The target was an SCP2 domain-containing protein from Actinomycetes.

Target sequence: MKYASQEWLSRQTALQQTFAVRPGATARVQYRLTNAPGGGEIRYYADVRDGRAVEQQLGDDPAADGTMTASFGDSVAILRGELPPTTAFMEGRIKLAGDVAKLGKLMPLTQTAEYKRHLTQLCEETDFS

Starting minibinder sequence: MLSKKEVYELVMKLVKEDFEKMLKKLKENGMSEETLESLKQAYDVIQLQIDFSANNPEALKELYKLFKRLLKIYEKAIEKHNA

Predicted complex (target, then binder):
Amino acid sequence: MKYASQEWLSRQTALQQTFAVRPGATARVQYRLTNAPGGGEIRYYADVRDGRAVEQQLGDDPAADGTMTASFGDSVAILRGELPPTTAFMEGRIKLAGDVAKLGKLMPLTQTAEYKRHLTQLCEETDFS
Amino acid sequence: MLSKKEVYELVMKLVKEDFEKMLKKLKENGMSEETLESLKQAYDVIQLQIDFSANNPEALKELYKLFKRLLKIYEKAIEKHNA
């Protein structure tokens, strides 16, 4: 699957349905991946409910609670497990805007074993070319 | 040897103290409201991570180290602002 394609987003959504329910980890998140191959950026949004993305789509969600911005290259490093998301945020490589409290409640999910296994599986199925 | 609860309480205390010192330093150096808000947001996020890791002393220690690296970024920002 090509990274950040609609097929990739749908696969990630399907894999997350096995996650533990985490009450309060709920937000509509707009993503922006800057410096994408071919120039410009990849934009997608996620509807995250209690720790699981229940829908993800390419494009913009004007009803998003907030925006998470990172470079395409950093997003690849995150997916490969080379850059922890909390580290990326604290170092300014991930920018949060809008309702940062809601988006911040999603950050601890990235420290769970199930999330790390999810990334490993998804990375193995991903074409970064 | 500190208990899991004692490690949690210590890390929360140190993060709070270091946050307050840096926030004061940013204000004293006339840093922008955007910079102050950025530090406040990072503090809010790190507290959520600390709470999530409350029963994991190794993770708590790593979170404190991460927060200290963040503070060095703000120290460098002060240096650039004053240059």

None of these binders was made or tested; all structures and binding effects are predictions.

The first trial was R69H, on the binder's third helix, and computed binding went down. Arg69 had formed a salt bridge with the target's Glu91, which a shorter, mostly uncharged histidine would struggle to keep. That explanation remained an inference, because the variant could not be placed reliably on the target.

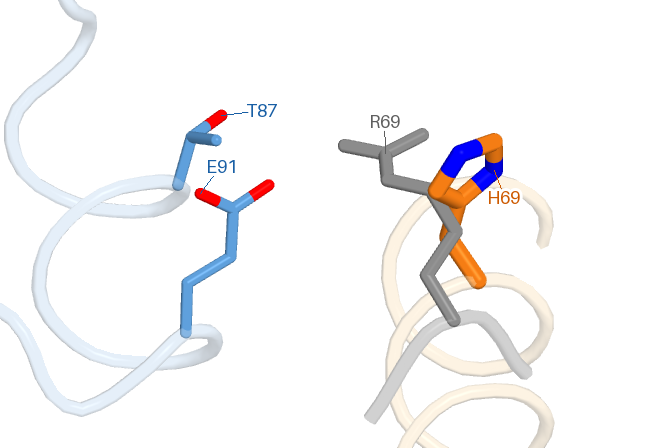
R69H beside the target's Thr87 and Glu91, with the old side chain in gray, the new one in orange and target residues in blue. Only one of the repeated predictions is pictured each time, with dashes for its possible hydrogen bonds; only those that persist from model to model count as bonds in the text.

Next came Q49H, on the second helix, and its predicted effect was strongly positive. Like glutamine, histidine hydrogen-bonded to the target's Thr86 and lay against Thr86, Met107 and Pro108. Nearby, the binder's Phe52 gained contact with the target's Leu109. Perhaps the rigid ring fitted this spot more snugly, though such similar contacts hardly explained so large a gain. This variant became the working design, the basis for further substitutions and comparisons.

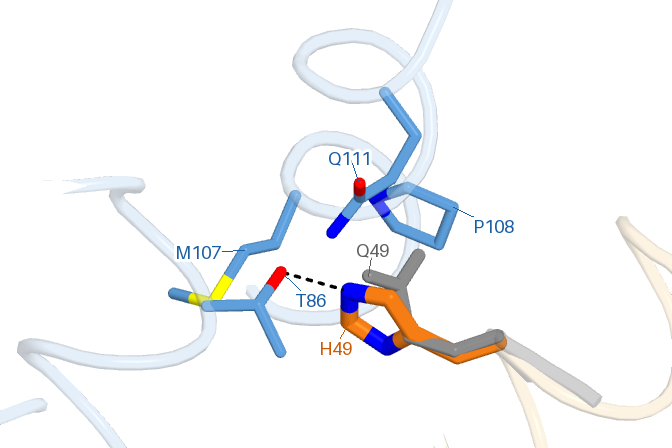
Q49H among the target's Thr86, Met107, Pro108 and Gln111.

With A42K, also on the second helix, computed binding went up sharply. Alanine had only grazed the target's Phe89 and Met90, whereas lysine rested against both, and the binder's Gln41 now reached Phe89 too. Lysine carries a long hydrocarbon stem beneath its charge, and that stem probably covered greasy surface that alanine left open. Lys42 joined His49 in the working design.

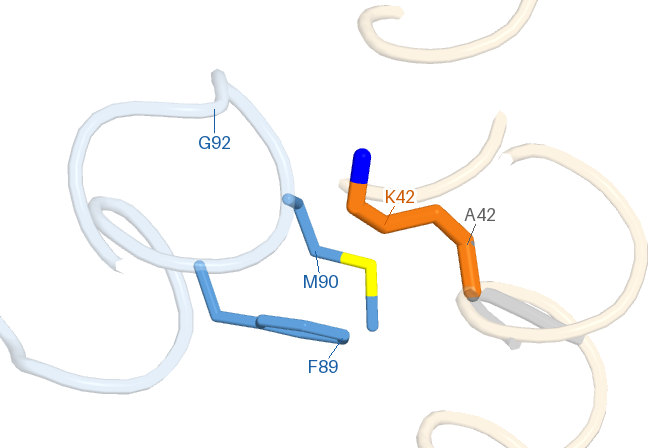
A42K with the target's Phe89, Met90 and Gly92.

K42L+L70A left computed binding about where it was. Leu42 kept contact with the target's Met90 but lost Phe89, while on the binder's third helix Ala70 still touched Met90, as leucine had. A large side chain at position 70 thus seemed dispensable, although the two substitutions could have offset each other. Neither was kept.

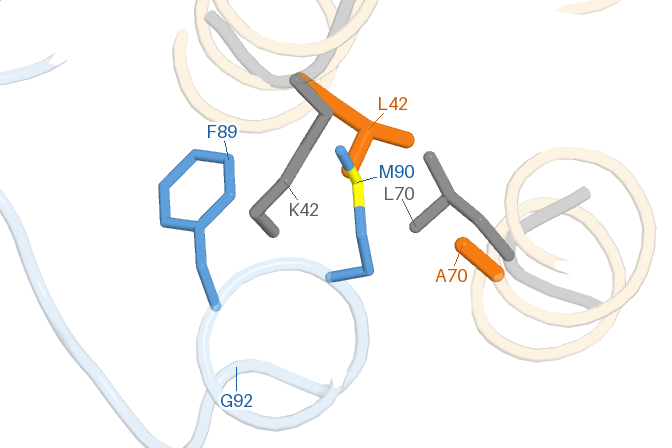
K42L+L70A near the target's Phe89, Met90 and Gly92.

The predicted effect of H49E was roughly neutral. Glutamate preserved the hydrogen bond to the target's Thr86 and the packing against Thr86, Met107 and Pro108. Elsewhere, the binder's Val45 gained the target's Met107, its Phe52 traded Leu109 for Gln111, and its Gln41 lost both Phe89 and a hydrogen bond to the backbone of the target's Leu96. These shifts may have balanced out, and His49 stayed.

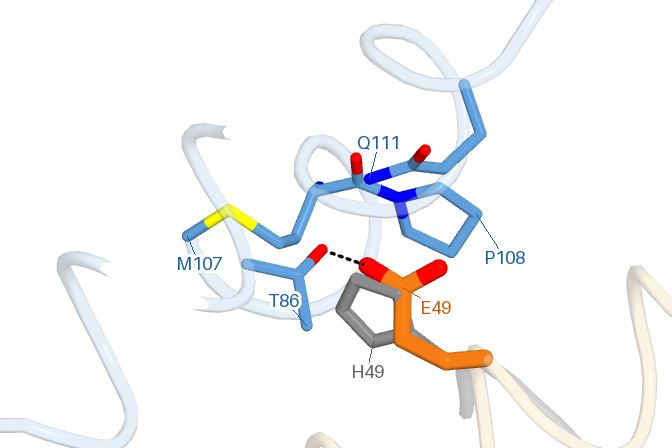
H49E alongside the target's Thr86, Met107, Pro108 and Gln111.

For K42E+R69K, computed binding went down steeply. No trustworthy model of the complex emerged, so the new contacts were unknown. In the working design, Lys42 lay against the target's Phe89 and Met90, while Arg69 by then only brushed Thr87 and Glu91. An acid may have been unwelcome on a nonpolar patch next to Glu91, but this trial could not separate the two substitutions.

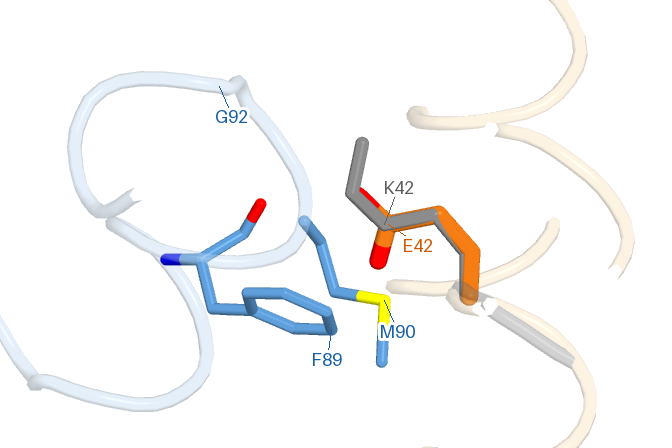
K42E laid onto the earlier design's pose, with the target's Phe89, Met90 and Gly92.

The pair F52L+L66T had a strongly negative predicted effect. On the second helix, Phe52 had spanned the target's Arg22, Pro108, Leu109 and Thr112, but leucine reached only Pro108. On the third, Leu66 had covered the target's Thr86, Thr87 and Met90, but threonine retained only Met90. The binder's Gln41 also let go of Phe89 and Leu96. Both smaller side chains gave up packing, and either or both could have been responsible.

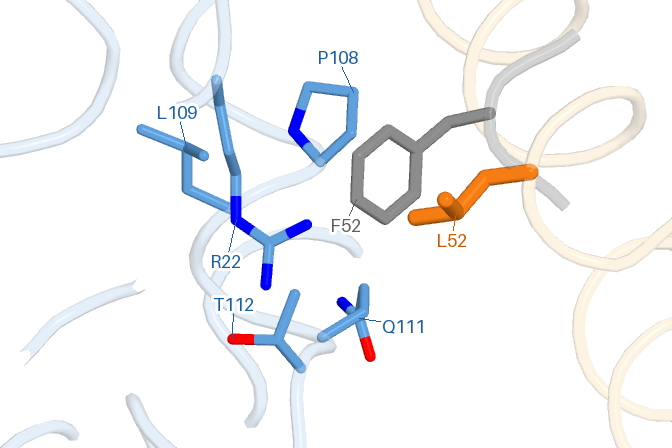
F52L with the target's Arg22, Pro108, Leu109, Gln111 and Thr112.

When L66E was tried, computed binding went down a long way. Glutamate touched the target's Thr87 and made a new hydrogen bond to it, but abandoned Thr86 and Met90. A charged group is costly to pull out of water, and the new bond apparently could not make up for leucine's nonpolar packing.

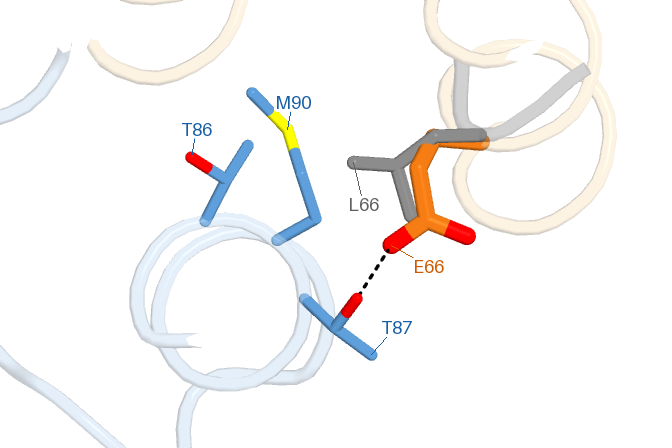
L66E facing the target's Thr86, Thr87 and Met90.

I73M, farther along the third helix, made little difference to computed binding. Isoleucine and methionine both leaned on the target's Glu91, so the longer, more flexible side chain found no new partner. The working design kept Ile73.

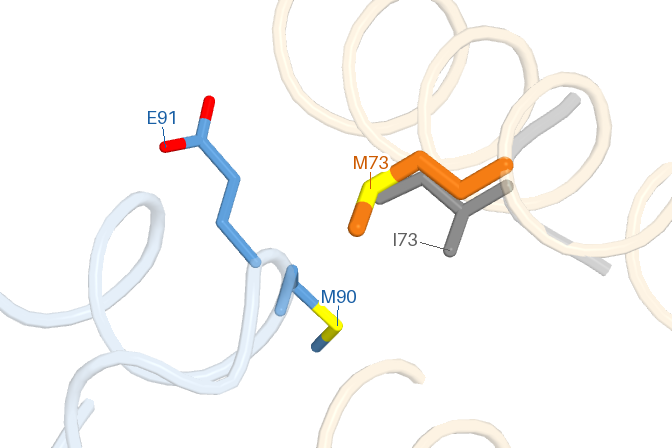
I73M next to the target's Met90 and Glu91.

Back on the second helix, Q41M was about neutral in its predicted effect. Methionine maintained glutamine's contacts with the target's Phe89 and Val100 but gave up the hydrogen bond to the Leu96 backbone. Meanwhile, the binder's Lys42 gained a hydrogen bond to the backbone of the target's Met90. Either that compensated, or packing mattered more than polarity at position 41. Glutamine was retained.

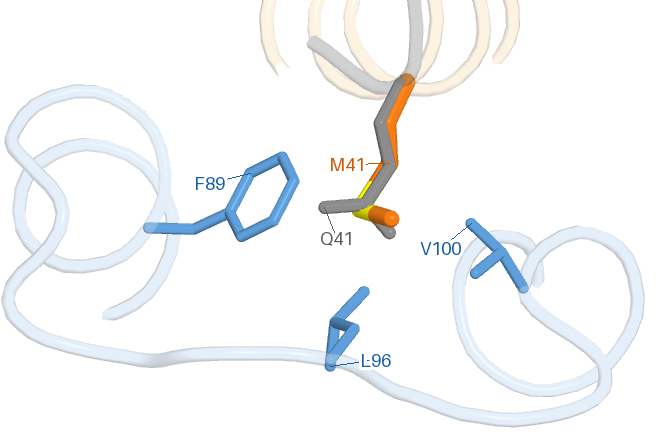
Q41M among the target's Phe89, Leu96 and Val100.

F52N sent computed binding sharply down. The small, polar asparagine held on to the target's Pro108 but lost Arg22, Leu109 and Thr112. The binder's Gln41 again parted from Phe89 and Leu96, although its Val45 picked up Met107. Here position 52 was changed alone, which gave firmer grounds for thinking that this part of the target favored a broad nonpolar ring.

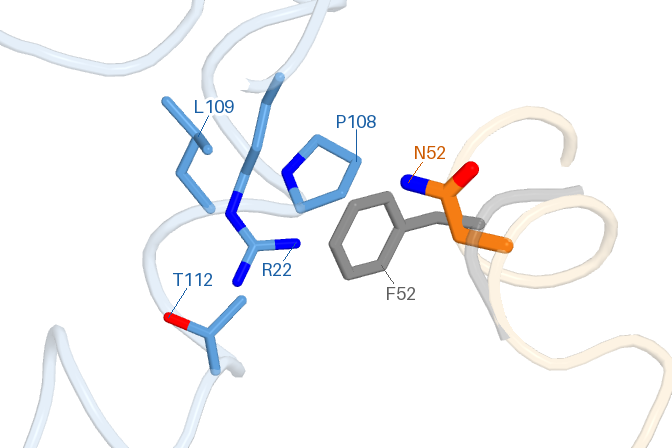
F52N with the target's Arg22, Pro108, Leu109 and Thr112.

With L70Y, the predicted effect was negative. Tyrosine kept leucine's contact with the target's Met90 and extended to Glu91. However, the binder's Leu66 lost the target's Thr87, and its Ile73 lost Glu91. The bulky ring seemed to win its extra contact at the expense of its neighbors along the third helix.

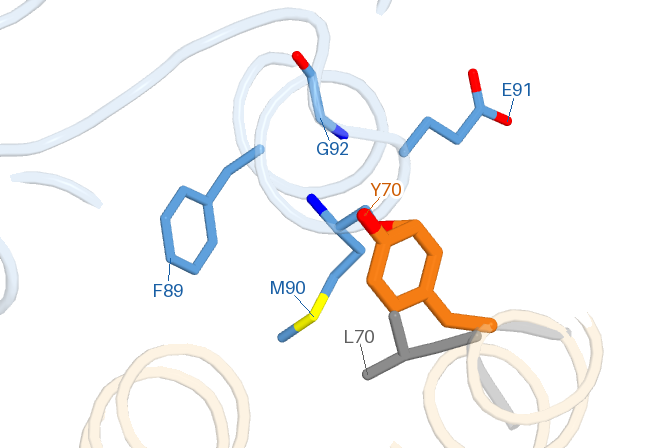
L70Y beside the target's Phe89, Met90, Glu91 and Gly92.

The next trial combined K42R+H49E, and computed binding went down. Arginine still covered the target's Phe89 and Met90 and added hydrogen bonds to their backbones. Glu49 preserved histidine's contacts, with the same shifts at the binder's Gln41, Val45 and Phe52 as before. Since H49E alone had been about neutral, suspicion fell on arginine or on the combination, but the contacts offered no clear reason for the decline.

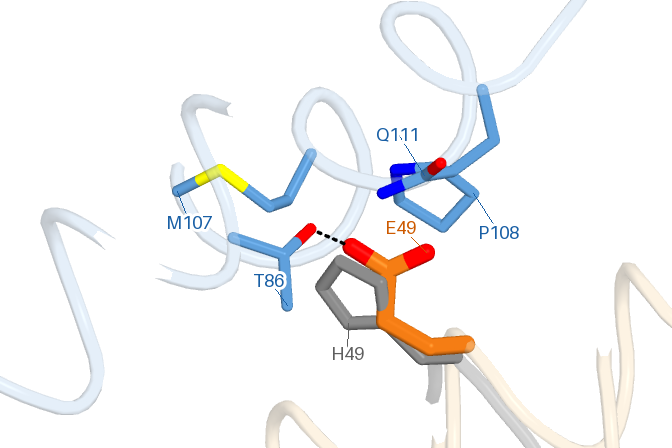
The H49E substitution of this pair, with the target's Thr86, Met107, Pro108 and Gln111.

K42Y had a negative predicted effect. Tyrosine lay against the target's Phe89 and Met90, as lysine had, and the binder's Phe67 came into contact with Met90. In exchange, the binder's Gln41 lost Phe89 and its Ile73 lost Glu91. A stiff ring may have been harder for the surrounding residues to accommodate than lysine's slender chain.

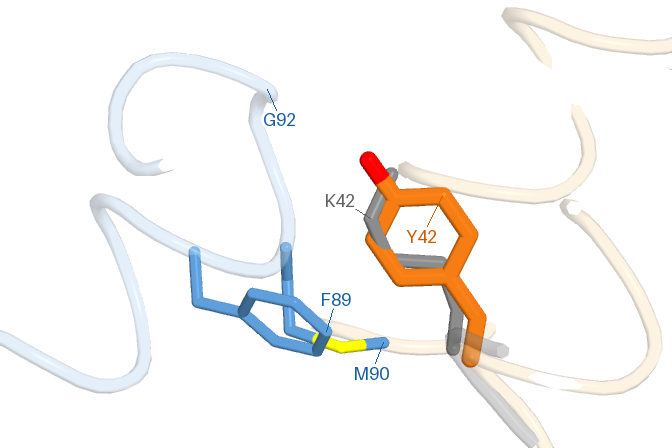
K42Y near the target's Phe89, Met90 and Gly92.

After H49S, computed binding went down. Serine hydrogen-bonded to the target's Gln111 instead of Thr86, and histidine's packing against Thr86, Met107 and Pro108 disappeared. The binder's Val45 gained Met107, but its Gln41 lost Phe89 and Leu96, and its Phe52 lost Leu109. Those side effects had also accompanied the neutral H49E, so the likelier problem was that serine was too short to fill the site.

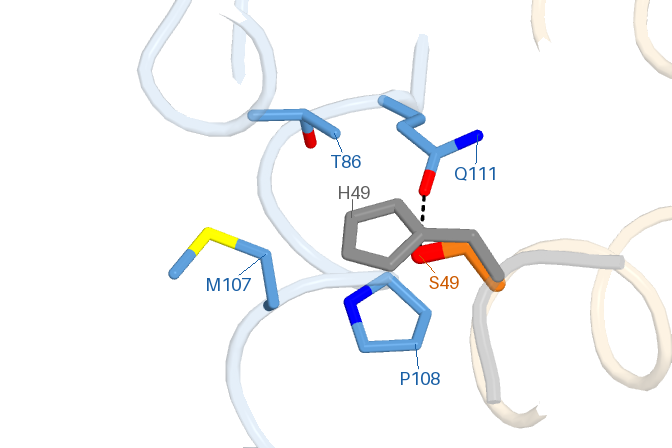
H49S among the target's Thr86, Met107, Pro108 and Gln111.

For L66Y, the predicted effect was large and negative. Much like glutamate at this position, tyrosine touched and hydrogen-bonded to the target's Thr87 while losing Thr86 and Met90. Two chemically different replacements had now forfeited the same packing, which suggested that leucine's particular shape mattered along with its nonpolar character.

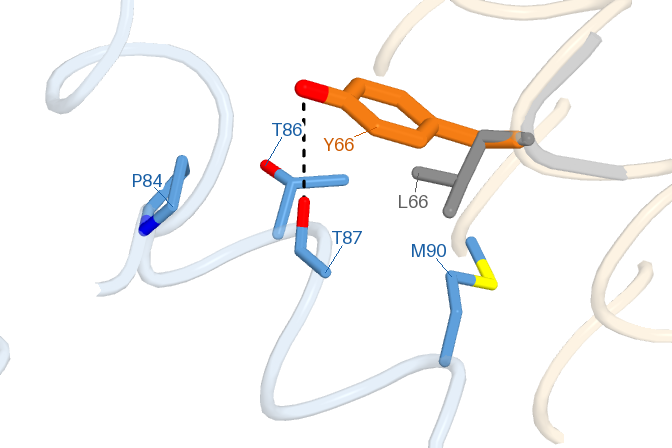
L66Y with the target's Pro84, Thr86, Thr87 and Met90.

L48I, on the second helix, left computed binding essentially unchanged. Leucine had sat against the target's Gly104 and Lys105, and isoleucine did the same while also reaching Pro108. This surface appeared to accept either branching pattern, and the added contact brought no evident benefit. Leu48 stayed.

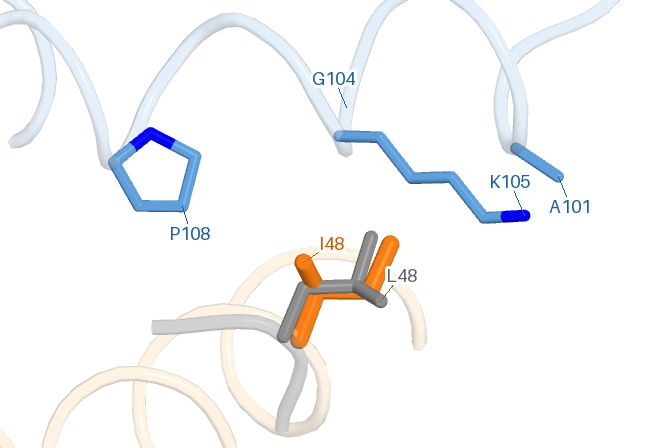
L48I alongside the target's Ala101, Gly104, Lys105 and Pro108.

H49F brought computed binding down. Phenylalanine kept the packing against the target's Thr86, Met107 and Pro108 and added Gln111, but it could not hydrogen-bond to Thr86. The binder's Phe52 also swapped Leu109 for Gln111, and its Ile73 lost Glu91. Set beside serine, this result suggested that position 49 needed both reach and a polar group, although glutamine had offered both and still fared much worse than histidine.

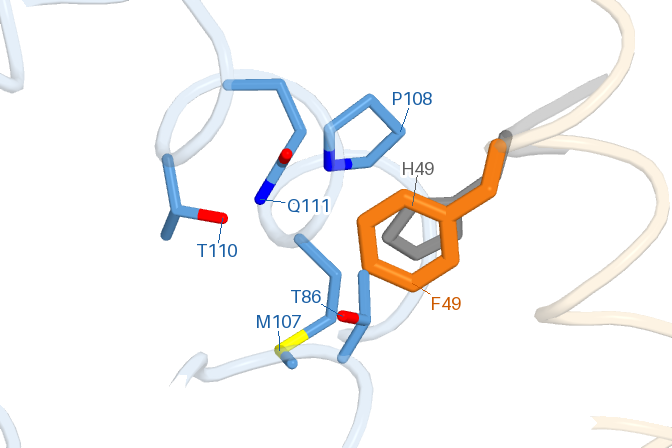
H49F with the target's Thr86, Met107, Pro108, Thr110 and Gln111.

Then came I46M+L70T, and the predicted effect was positive. Position 46 on the second helix and position 70 on the third both touched the target's Met90, before and after the change, so the contacts alone did not explain the gain. A flexible methionine and a smaller threonine may have fitted around Met90 more comfortably. Neither was tried alone, so the credit belonged to the pair, and both were kept.

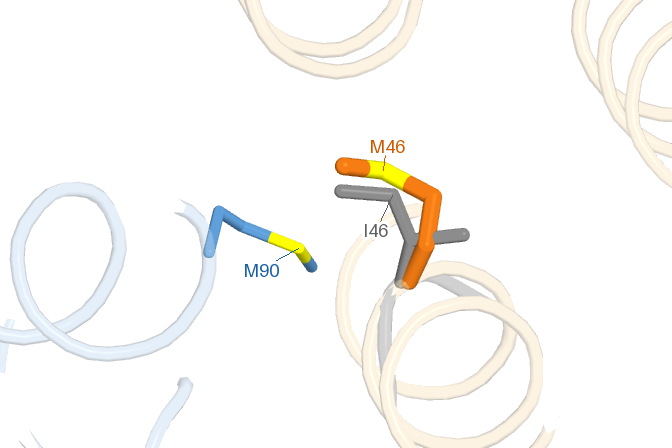
I46M against the target's Met90.

That variant was the best design overall. It carried A42K+I46M+Q49H+L70T, its computed binding was far above that of the start, and its interface was modelled with confidence.

Final sequence: MLSKKEVYELVMKLVKEDFEKMLKKLKENGMSEETLESLKQKYDVMQLHIDFSANNPEALKELYKLFKRTLKIYEKAIEKHNA

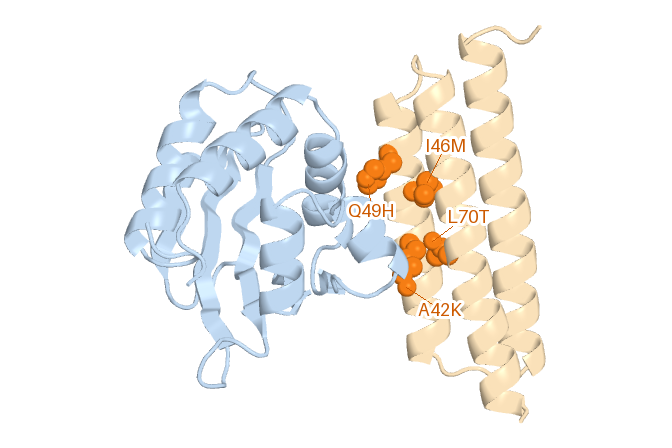
The final complex, with the target in pale blue, the binder in pale orange and the side chains that differ from the start as orange spheres.

So what did this target want from a binder? The predictions favored close, largely nonpolar packing from the second and third helices. They favored phenylalanine at binder position 52, spread over the target's Pro108, Leu109 and Thr112, and leucine at 66, against Thr86, Thr87 and Met90. At binder position 49 they preferred histidine, or about equally glutamate, bonding to the target's Thr86 while reaching Met107 and Pro108. At 42 they favored lysine, stretched across the target's Phe89 and Met90, with the binder's Met46 and Thr70 together flanking Met90. The binder's Gln41, Leu48 and Ile73 each tolerated a replacement of similar size, while its Val45, against the target's Phe89, was never varied.

The predictions argued against shrinking the binder's Phe52, trading Leu66's packing for a hydrogen bond, putting tyrosine at 42 or 70, and using serine or phenylalanine at 49. They also disfavored R69H in the starting design, and the pairs K42E+R69K and K42R+H49E. Above all, they favored keeping the packing around the target's Met90 and Pro108 intact over adding polar contacts at its expense.